Student: The target is the ribonuclease P protein component from the Parcubacteria group: MLPFKNRIKKEKDFRKVFNAGKFVSLDFVSIKFSSNNLAETRFGFIVSKKVSKKAVTRNRLKRIFREQTRLNLKNIKPGLDVVVIVKSSQITSVEARRILLELFKRANILNQ

The starting design is a nanobody, numbered sequentially along its chain: EVQLVESGGGLVQAGGSLRLSCVASGIDVDDNVMAWYRQPPGNERDWVATIVADLTFYADSVKGRFTVSRDNAKNTLYLQMNSLEPEDTATYYCWDYENQIWGQGTLVTVSS

The two are predicted to dock like this:
């Protein structure tokens, strides 16, 4: 499970990411991210009811993306707030891993 | 080709209301991360609001007065502006984060 210290929790912190920051998209997944002046990188996950009306499906997608993010934490630069936006209900764990790694690479937020 | 066309600007007295429209082509408004910005005369563009999935985020200066929405059937992004103040005078632009494209803008003038 993604550690609590690596989670964006406050609306104002989401708002700051959407006010400023960079945006990258791939295969129905997007990230928006900006500096946070903290020691840790934090993540937020957005899946709309439009992607699926079923809460079970939306929660499954959030869980998949949180777990793939957790598995890559050591490879991610510190000091960022990153919002992950999921726009399809048909993404498997294997696909989520591939998409997230490529997005992080394109965003230049991976360690050397 | 992606195009964004704003409309609904005009002259309004302080305390009044306007609804701006941003009609999109080449994208599905509901699938993208979209925003409203404004440029006061002689100033830089300022962030107004962002809509992502079912969530909306607002600049402090407009929170409680402005509402972003979208209509999939018309492929249109809206900005409902209430309790307008002279400081809201600006050219208003819609922005598509994914394609990084602006509309042409629509002028709003708020008189005292």
């Amino acid at each position: 499970m993604l550690p609590f210290k690596n989670r964006i929790k406050k609306e104002k912190d989401f708002r700051k990411v959407f006010n400023a920051g960079k945006f990258v998209s791939l295969d129905f997944v997007s990230i928006k991210f900006s500096s946070n002046n903290l020691a840790e990188t934090r993540f937020g996950f957005i899946v709309s009811k439009k992607v699926s009306k079923k809460a079970v499906t939306r929660n499954r997608l959030k869980r998949i993306f949180r777990e793939q993010t957790r598995l890559n934490l050591k490879n991610i630069k510190p000091g960022l707030d990153v919002v992950v936006i999921v726009k399809s209900s048909q993404i498997t764990s294997v696909e989520a891993r591939r998409i997230l790694l490529e997005l992080f690479k394109r965003a230049n937020i991976l360690n050397q | 080709e992606v195009q964004l066309v704003e409309s609904g600007g005009g002259l309004v007295q302080a305390g009044g209301s306007l609804r701006l429209s941003c009609v999109a082509s080449g994208i599905d408004v509901d699938d993208n991360v979209m925003a409203w910005y404004r440029q006061p005369p002689g100033n830089e563009r300022d962030w107004v609001a962002t809509i992502v999935a079912d969530l909306t985020f607002y600049a402090d200066s407009v929170k409680g007065r402005f509402t972003v929405s979208r209509d999939n059937a018309k492929n249109t992004l809206y900005l409902q502006m209430n309790s307008l103040e002279p400081e809201d005078t600006a050219t208003y632009y819609c922005w598509d984060y994914e394609n990084q494209i602006w509309g042409q803008g629509t002028l709003v003038t708020v008189s005292s």

How does it sit?

Tutor: All structures and binding outcomes here are computed, and none is measured. The nanobody covers parts of a target helix, several strands and adjoining loops. Its CDR2 meets a hydrophobic patch formed by target F14, F18, I46 and I85. CDR1 reaches target K50, CDR3 lies by target F23, K32 and K87, and the framework contacts the helix around target R15.

Student: Binder F57, in CDR2, rests against target E11, F14, R15 and F18. What does F57V do?

Tutor: Predicted binding is reduced, and the model finds no reliable placement. Valine is probably too small to cover the helix as the ring does.

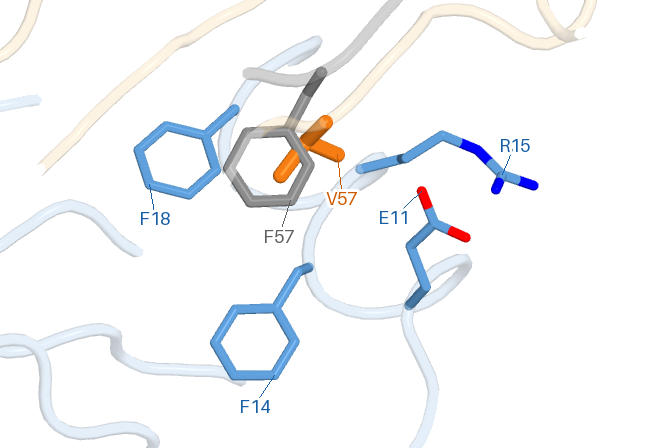
F57V beside target E11, F14, R15 and F18, with the old side chain gray, the new one orange and target residues blue. Each close-up shows one of several predicted models, with close polar atoms joined by dashes; the text counts only contacts that most of the models share.

Student: And N32E+E98G? Binder N32 grazes target K87, while E98, in CDR3, forms a salt bridge with that lysine and touches target F23.

Tutor: The design ranks far worse, with an uncertain pose. Glycine cannot make the salt bridge, a plausible cause, though either mutation could contribute.

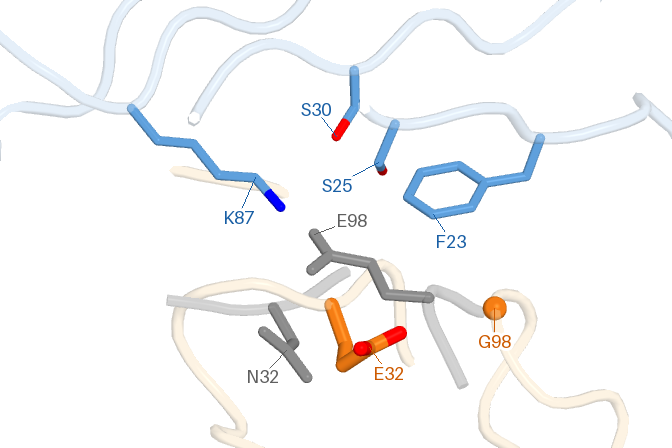
N32E+E98G with target F23, S25, S30 and K87.

Student: What about D31L+D54Q? In CDR1, D31 pairs with the charge of target K50; in CDR2, D54 hardly reaches target K49.

Tutor: Predicted affinity increases, making this the best design so far. L31 lies against K50, and Q54 hydrogen-bonds to the backbone of target V47 and K49. Glutamine's longer reach may help, but this design cannot separate the two mutations.

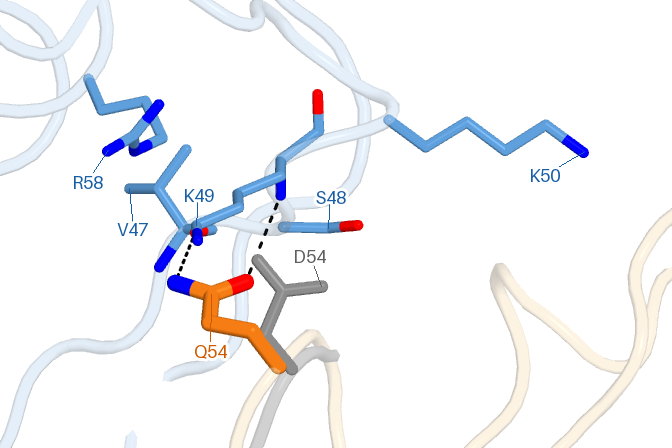
D54Q near target V47, S48, K49 and K50.

Student: With both carried forward, how does F57Y fare on the target helix, where F57 meets E11, F14, R15 and F18?

Tutor: The modelled interaction gets much weaker, and no dependable pose emerges. Tyrosine adds only a hydroxyl, so the site may lack room or a hydrogen-bond partner for it.

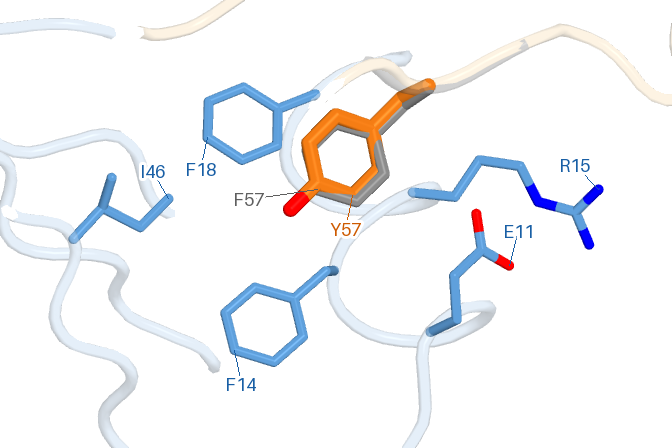
F57Y, overlaid on the earlier pose, with target E11, F14, R15, F18 and I46.

Student: Binder L55, in CDR2, touches target I46. What happens with L55W?

Tutor: It ranks worse. Tryptophan contacts target F14 instead. Binder N32 gains a hydrogen bond to target K87, and binder W47 and T50 gain them to target N19, but both lose contact with target F18. The bulky ring seems to shift the interface at the expense of hydrophobic packing.

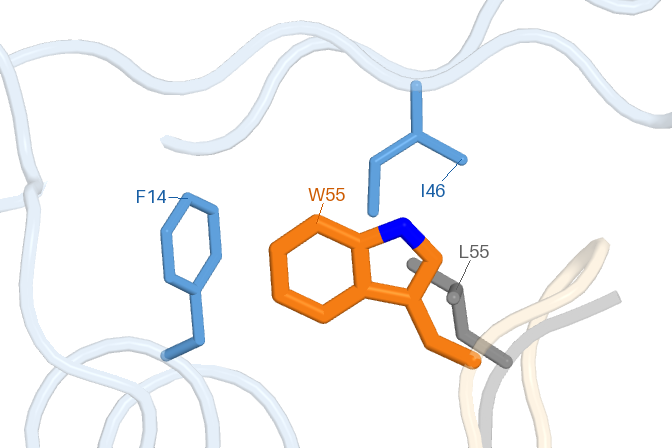
L55W with target F14 and I46.

Student: Q100, in CDR3, has no lasting contact with the target. What does Q100K do?

Tutor: Predicted binding is improved, and this becomes the best design so far. K100 makes no lasting contact either, and binder V33 loses its contact with target F18. The contacts do not explain the gain.

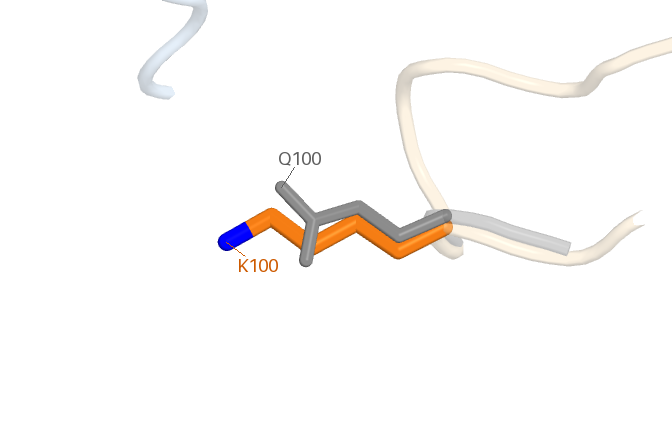
Q100K, with no target residue close enough to be drawn.

Student: From there, what about D30S+E98S? Binder D30 touches target K50. E98 now hydrogen-bonds to target S25 and S30, besides meeting F23 and K87.

Tutor: Predicted affinity decreases sharply, and the placement becomes unreliable. Two acids disappear from beside target lysines, and serine is probably too short to replace E98's network. Their separate costs are unknown.

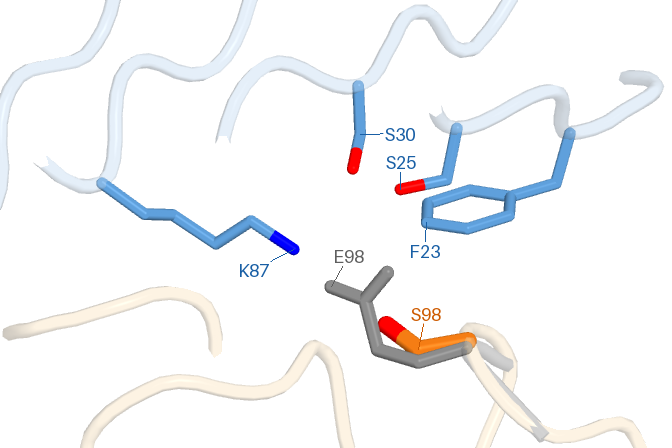
E98S, overlaid on the earlier pose, with target F23, S25, S30 and K87.

Student: How about F57K, replacing the ring that covers target E11, F14, R15 and F18?

Tutor: That ranks far worse, without a trustworthy pose. Lysine could in principle pair with E11, but it would put a charge beside R15 and two aromatic rings, which likely suits this site poorly.

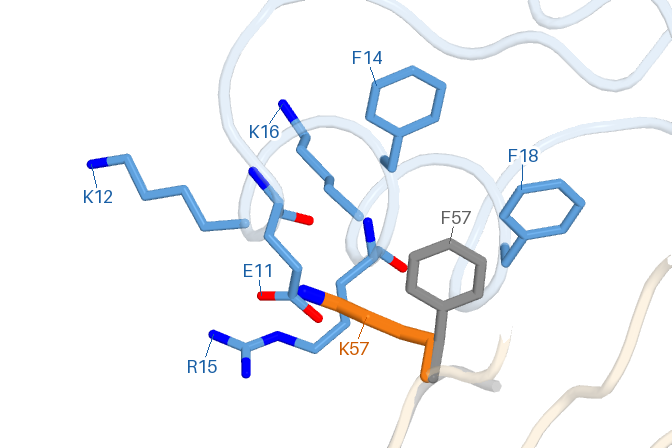
F57K, overlaid on the earlier pose, with target E11, F14, R15 and F18.

Student: What does E98F do to the position linking target F23, S25, S30 and K87?

Tutor: Predicted binding is greatly reduced, and the model cannot settle on a pose. A ring might lie against F23, but it offers neither hydrogen bonds to the serines nor a charge for K87. This single mutation suggests that E98 also matters in the paired designs.

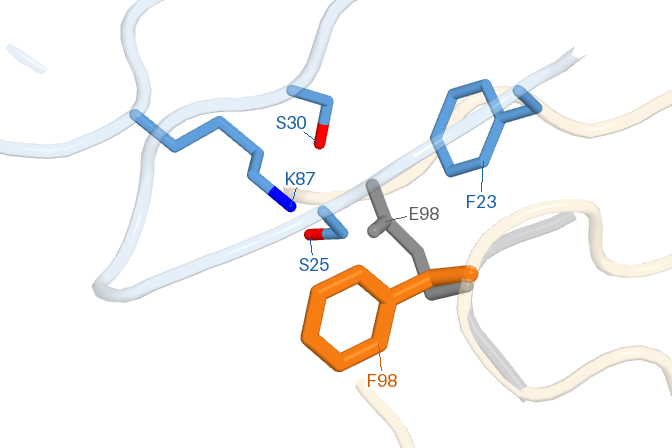
E98F, overlaid on the earlier pose, with target F23, S25, S30 and K87.

Student: Binder V33, in CDR1, sits against target F23. And V33S?

Tutor: The modelled interaction gets weaker. Serine still touches F23, but binder E98 loses its hydrogen bonds to target S25 and S30. Valine's nonpolar bulk may help hold that neighbouring region in register.

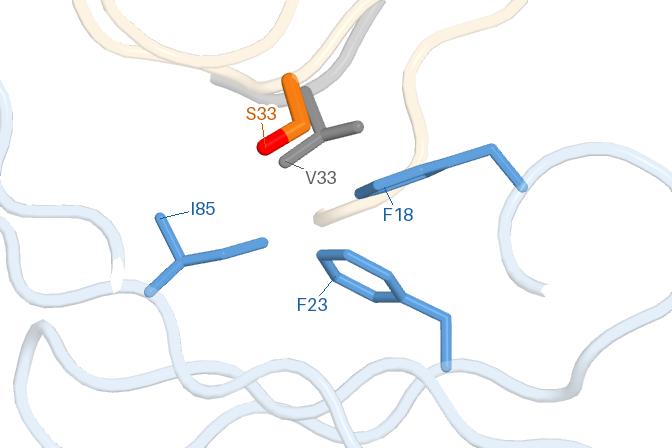
V33S with target F18, F23 and I85.

Student: V52, in CDR2, nestles among target F18, I46 and I85. What comes of V52E?

Tutor: A large decrease in predicted affinity, with no convincing placement. Burying a carboxylate among nonpolar side chains probably strips its water without supplying a partner.

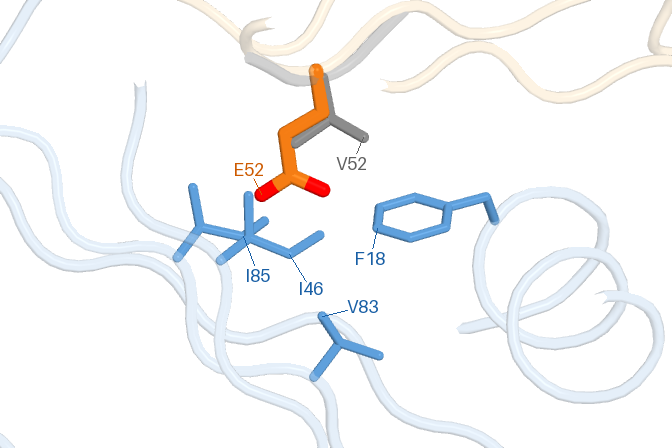
V52E, overlaid on the earlier pose, with target F18, I46, V83 and I85.

Student: And D28E+V52A? In CDR1, D28 forms a salt bridge with target K50, while V52 has those three hydrophobic neighbours.

Tutor: The pair ranks worse. E28 keeps the salt bridge, whereas A52 retains only target F18. An underfilled patch is the likelier explanation, although neither mutation is tested alone.

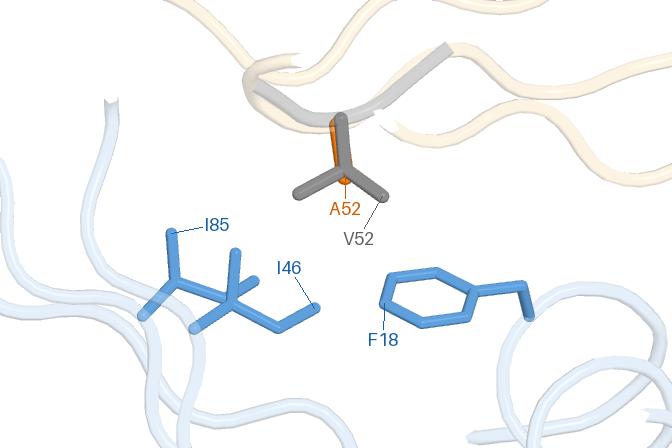
V52A with target F18, I46 and I85.

Student: Y97, in CDR3, leans on target F23 and K32. How does Y97E fare?

Tutor: The modelled interaction gets stronger, so this is now the best design so far. Glutamate keeps both contacts and adds a salt bridge with K32. Its methylenes apparently provide enough packing while its tip complements the lysine.

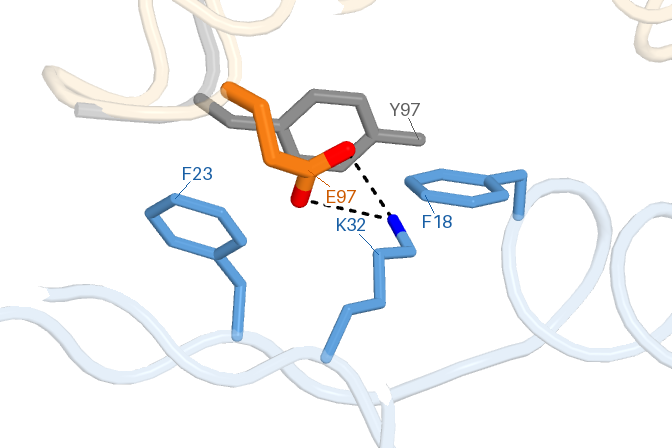
Y97E with target F18, F23 and K32.

Student: Keeping E97, what about E98Q? E98 still engages target F23, S25, S30 and K87.

Tutor: Predicted binding is reduced. Glutamine keeps the F23 contact and the S30 hydrogen bond, but loses the S25 bond and the K87 salt bridge. Since the shapes are so similar, the charge itself seems to matter.

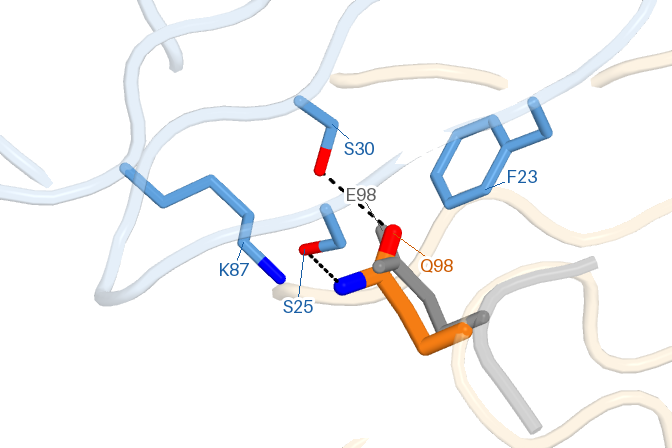
E98Q with target F23, S25, S30 and K87.

Student: Binder E97 touches target F23 and K32 and pairs with the lysine's charge. What does E97D do?

Tutor: Predicted affinity decreases. Aspartate keeps the salt bridge and the F23 contact, but no longer nestles against K32. Binder E98 also loses its bond to target S30, while the backbone of binder Y58 gains one to target R15. Length appears to count alongside charge.

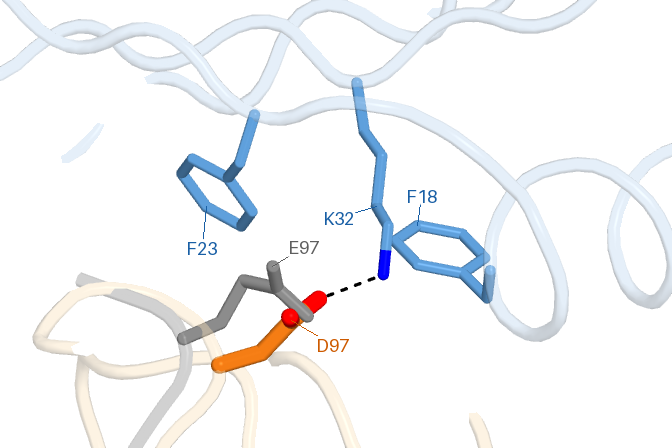
E97D with target F18, F23 and K32.

Student: What about L55I+F57I, where L55 meets target I46 and F57 spans target E11, F14, R15 and F18?

Tutor: It ranks worse. I55 still touches I46, but I57 reaches only R15 and F18. Reduced coverage of the helix would fit the valine result, though the change at 55 may contribute.

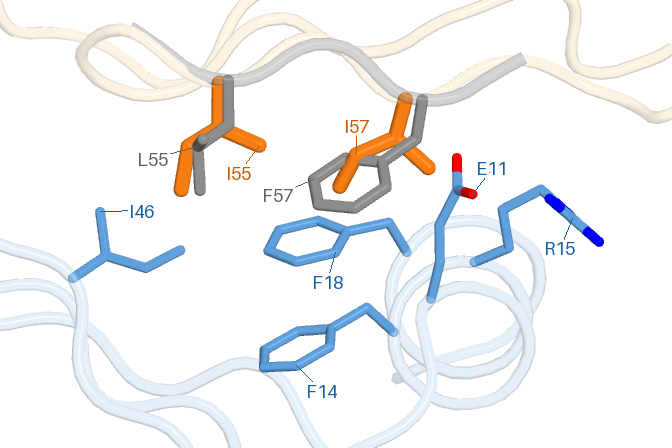
L55I+F57I with target E11, F14, R15, F18 and I46.

Student: Binder Q54 lies along target K49 and hydrogen-bonds to the backbone there and at V47. And Q54T?

Tutor: The modelled interaction weakens. Threonine still touches K49 but makes neither hydrogen bond, probably because it is too short. That supports a role for glutamine in the earlier gain from D31L+D54Q.

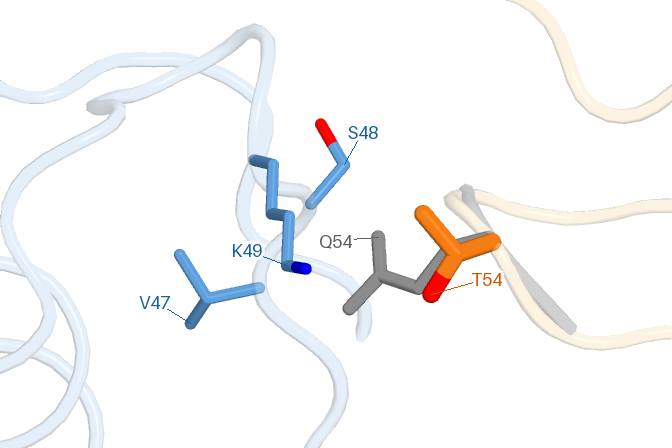
Q54T with target V47, S48 and K49.

Student: How does V52I+F57Y do? V52 contacts target F18, I46 and I85, and F57 contacts target E11, F14, R15 and F18.

Tutor: Predicted binding is much reduced. Both new residues keep the same partners, so the contacts do not explain it. F57Y alone also does badly, which points to the hydroxyl and leaves the effect of I52 unresolved.

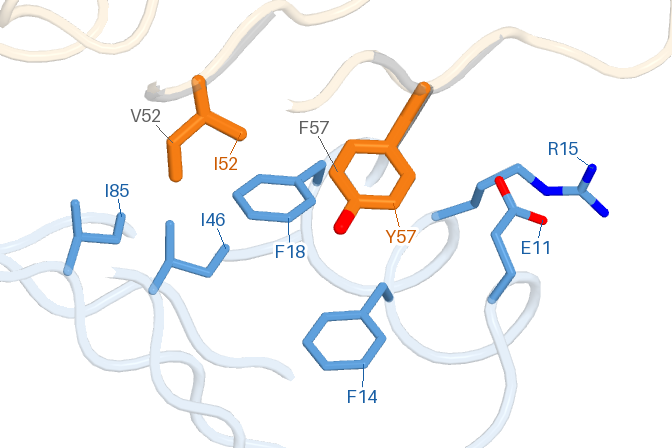
V52I+F57Y with target E11, F14, R15, F18, I46 and I85.

Student: And F57I+E97R? F57 covers that same helix face, and E97 touches target F23 and forms a salt bridge with K32.

Tutor: This ranks far worse, and its pose is in doubt. Arginine would face a like charge in K32, while isoleucine probably covers less of the helix. The losses may compound, but their shares are unclear.

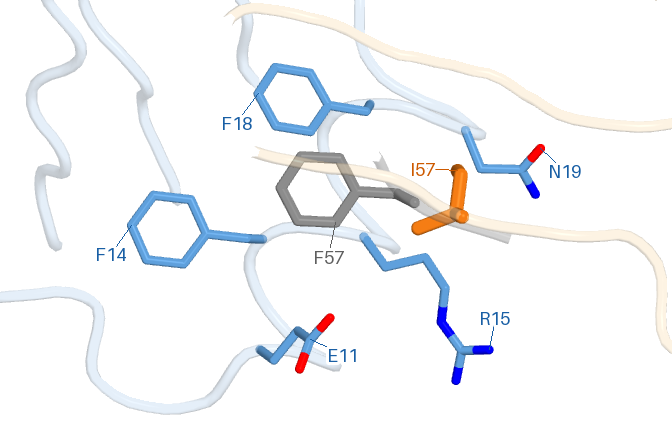
F57I with target E11, F14, R15, F18 and N19.

Student: Which design is best overall?

Tutor: The one carrying D31L+D54Q+Y97E+Q100K, which ranks far better than the start and has a confidently predicted interface. Its sequence is: EVQLVESGGGLVQAGGSLRLSCVASGIDVDLNVMAWYRQPPGNERDWVATIVAQLTFYADSVKGRFTVSRDNAKNTLYLQMNSLEPEDTATYYCWDEENKIWGQGTLVTVSS

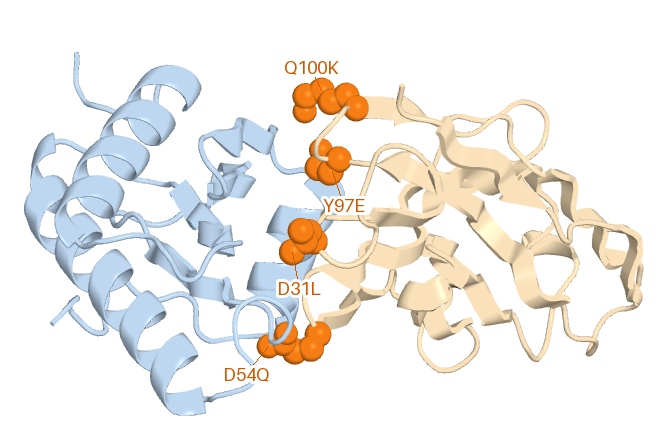
The final complex, with the target pale blue, the binder pale orange and side chains that differ from the start as orange spheres.

Student: What does this target want from a binder?

Tutor: The predictions favor a closely fitted hydrophobic core with polar anchors around it. In the core, that means phenylalanine at binder 57 across the helix, valine at 52 among target F18, I46 and I85, leucine at 55 against target I46, and valine at 33 by target F23.

Around it, they favor glutamate at binder 97 for target K32, glutamate at 98 for target K87, S25 and S30, and glutamine at 54 to reach the target backbone. Binder D28, D30 and L31 surround target K50, though their individual worth is untested, and the predicted benefit of K100 remains unexplained.

They disfavor charges at binder 52 or 57, a hydroxyl or smaller side chain at 57, serine at 33, tryptophan at 55, shorter side chains at 54 or 97, and losing the negative charge at 98.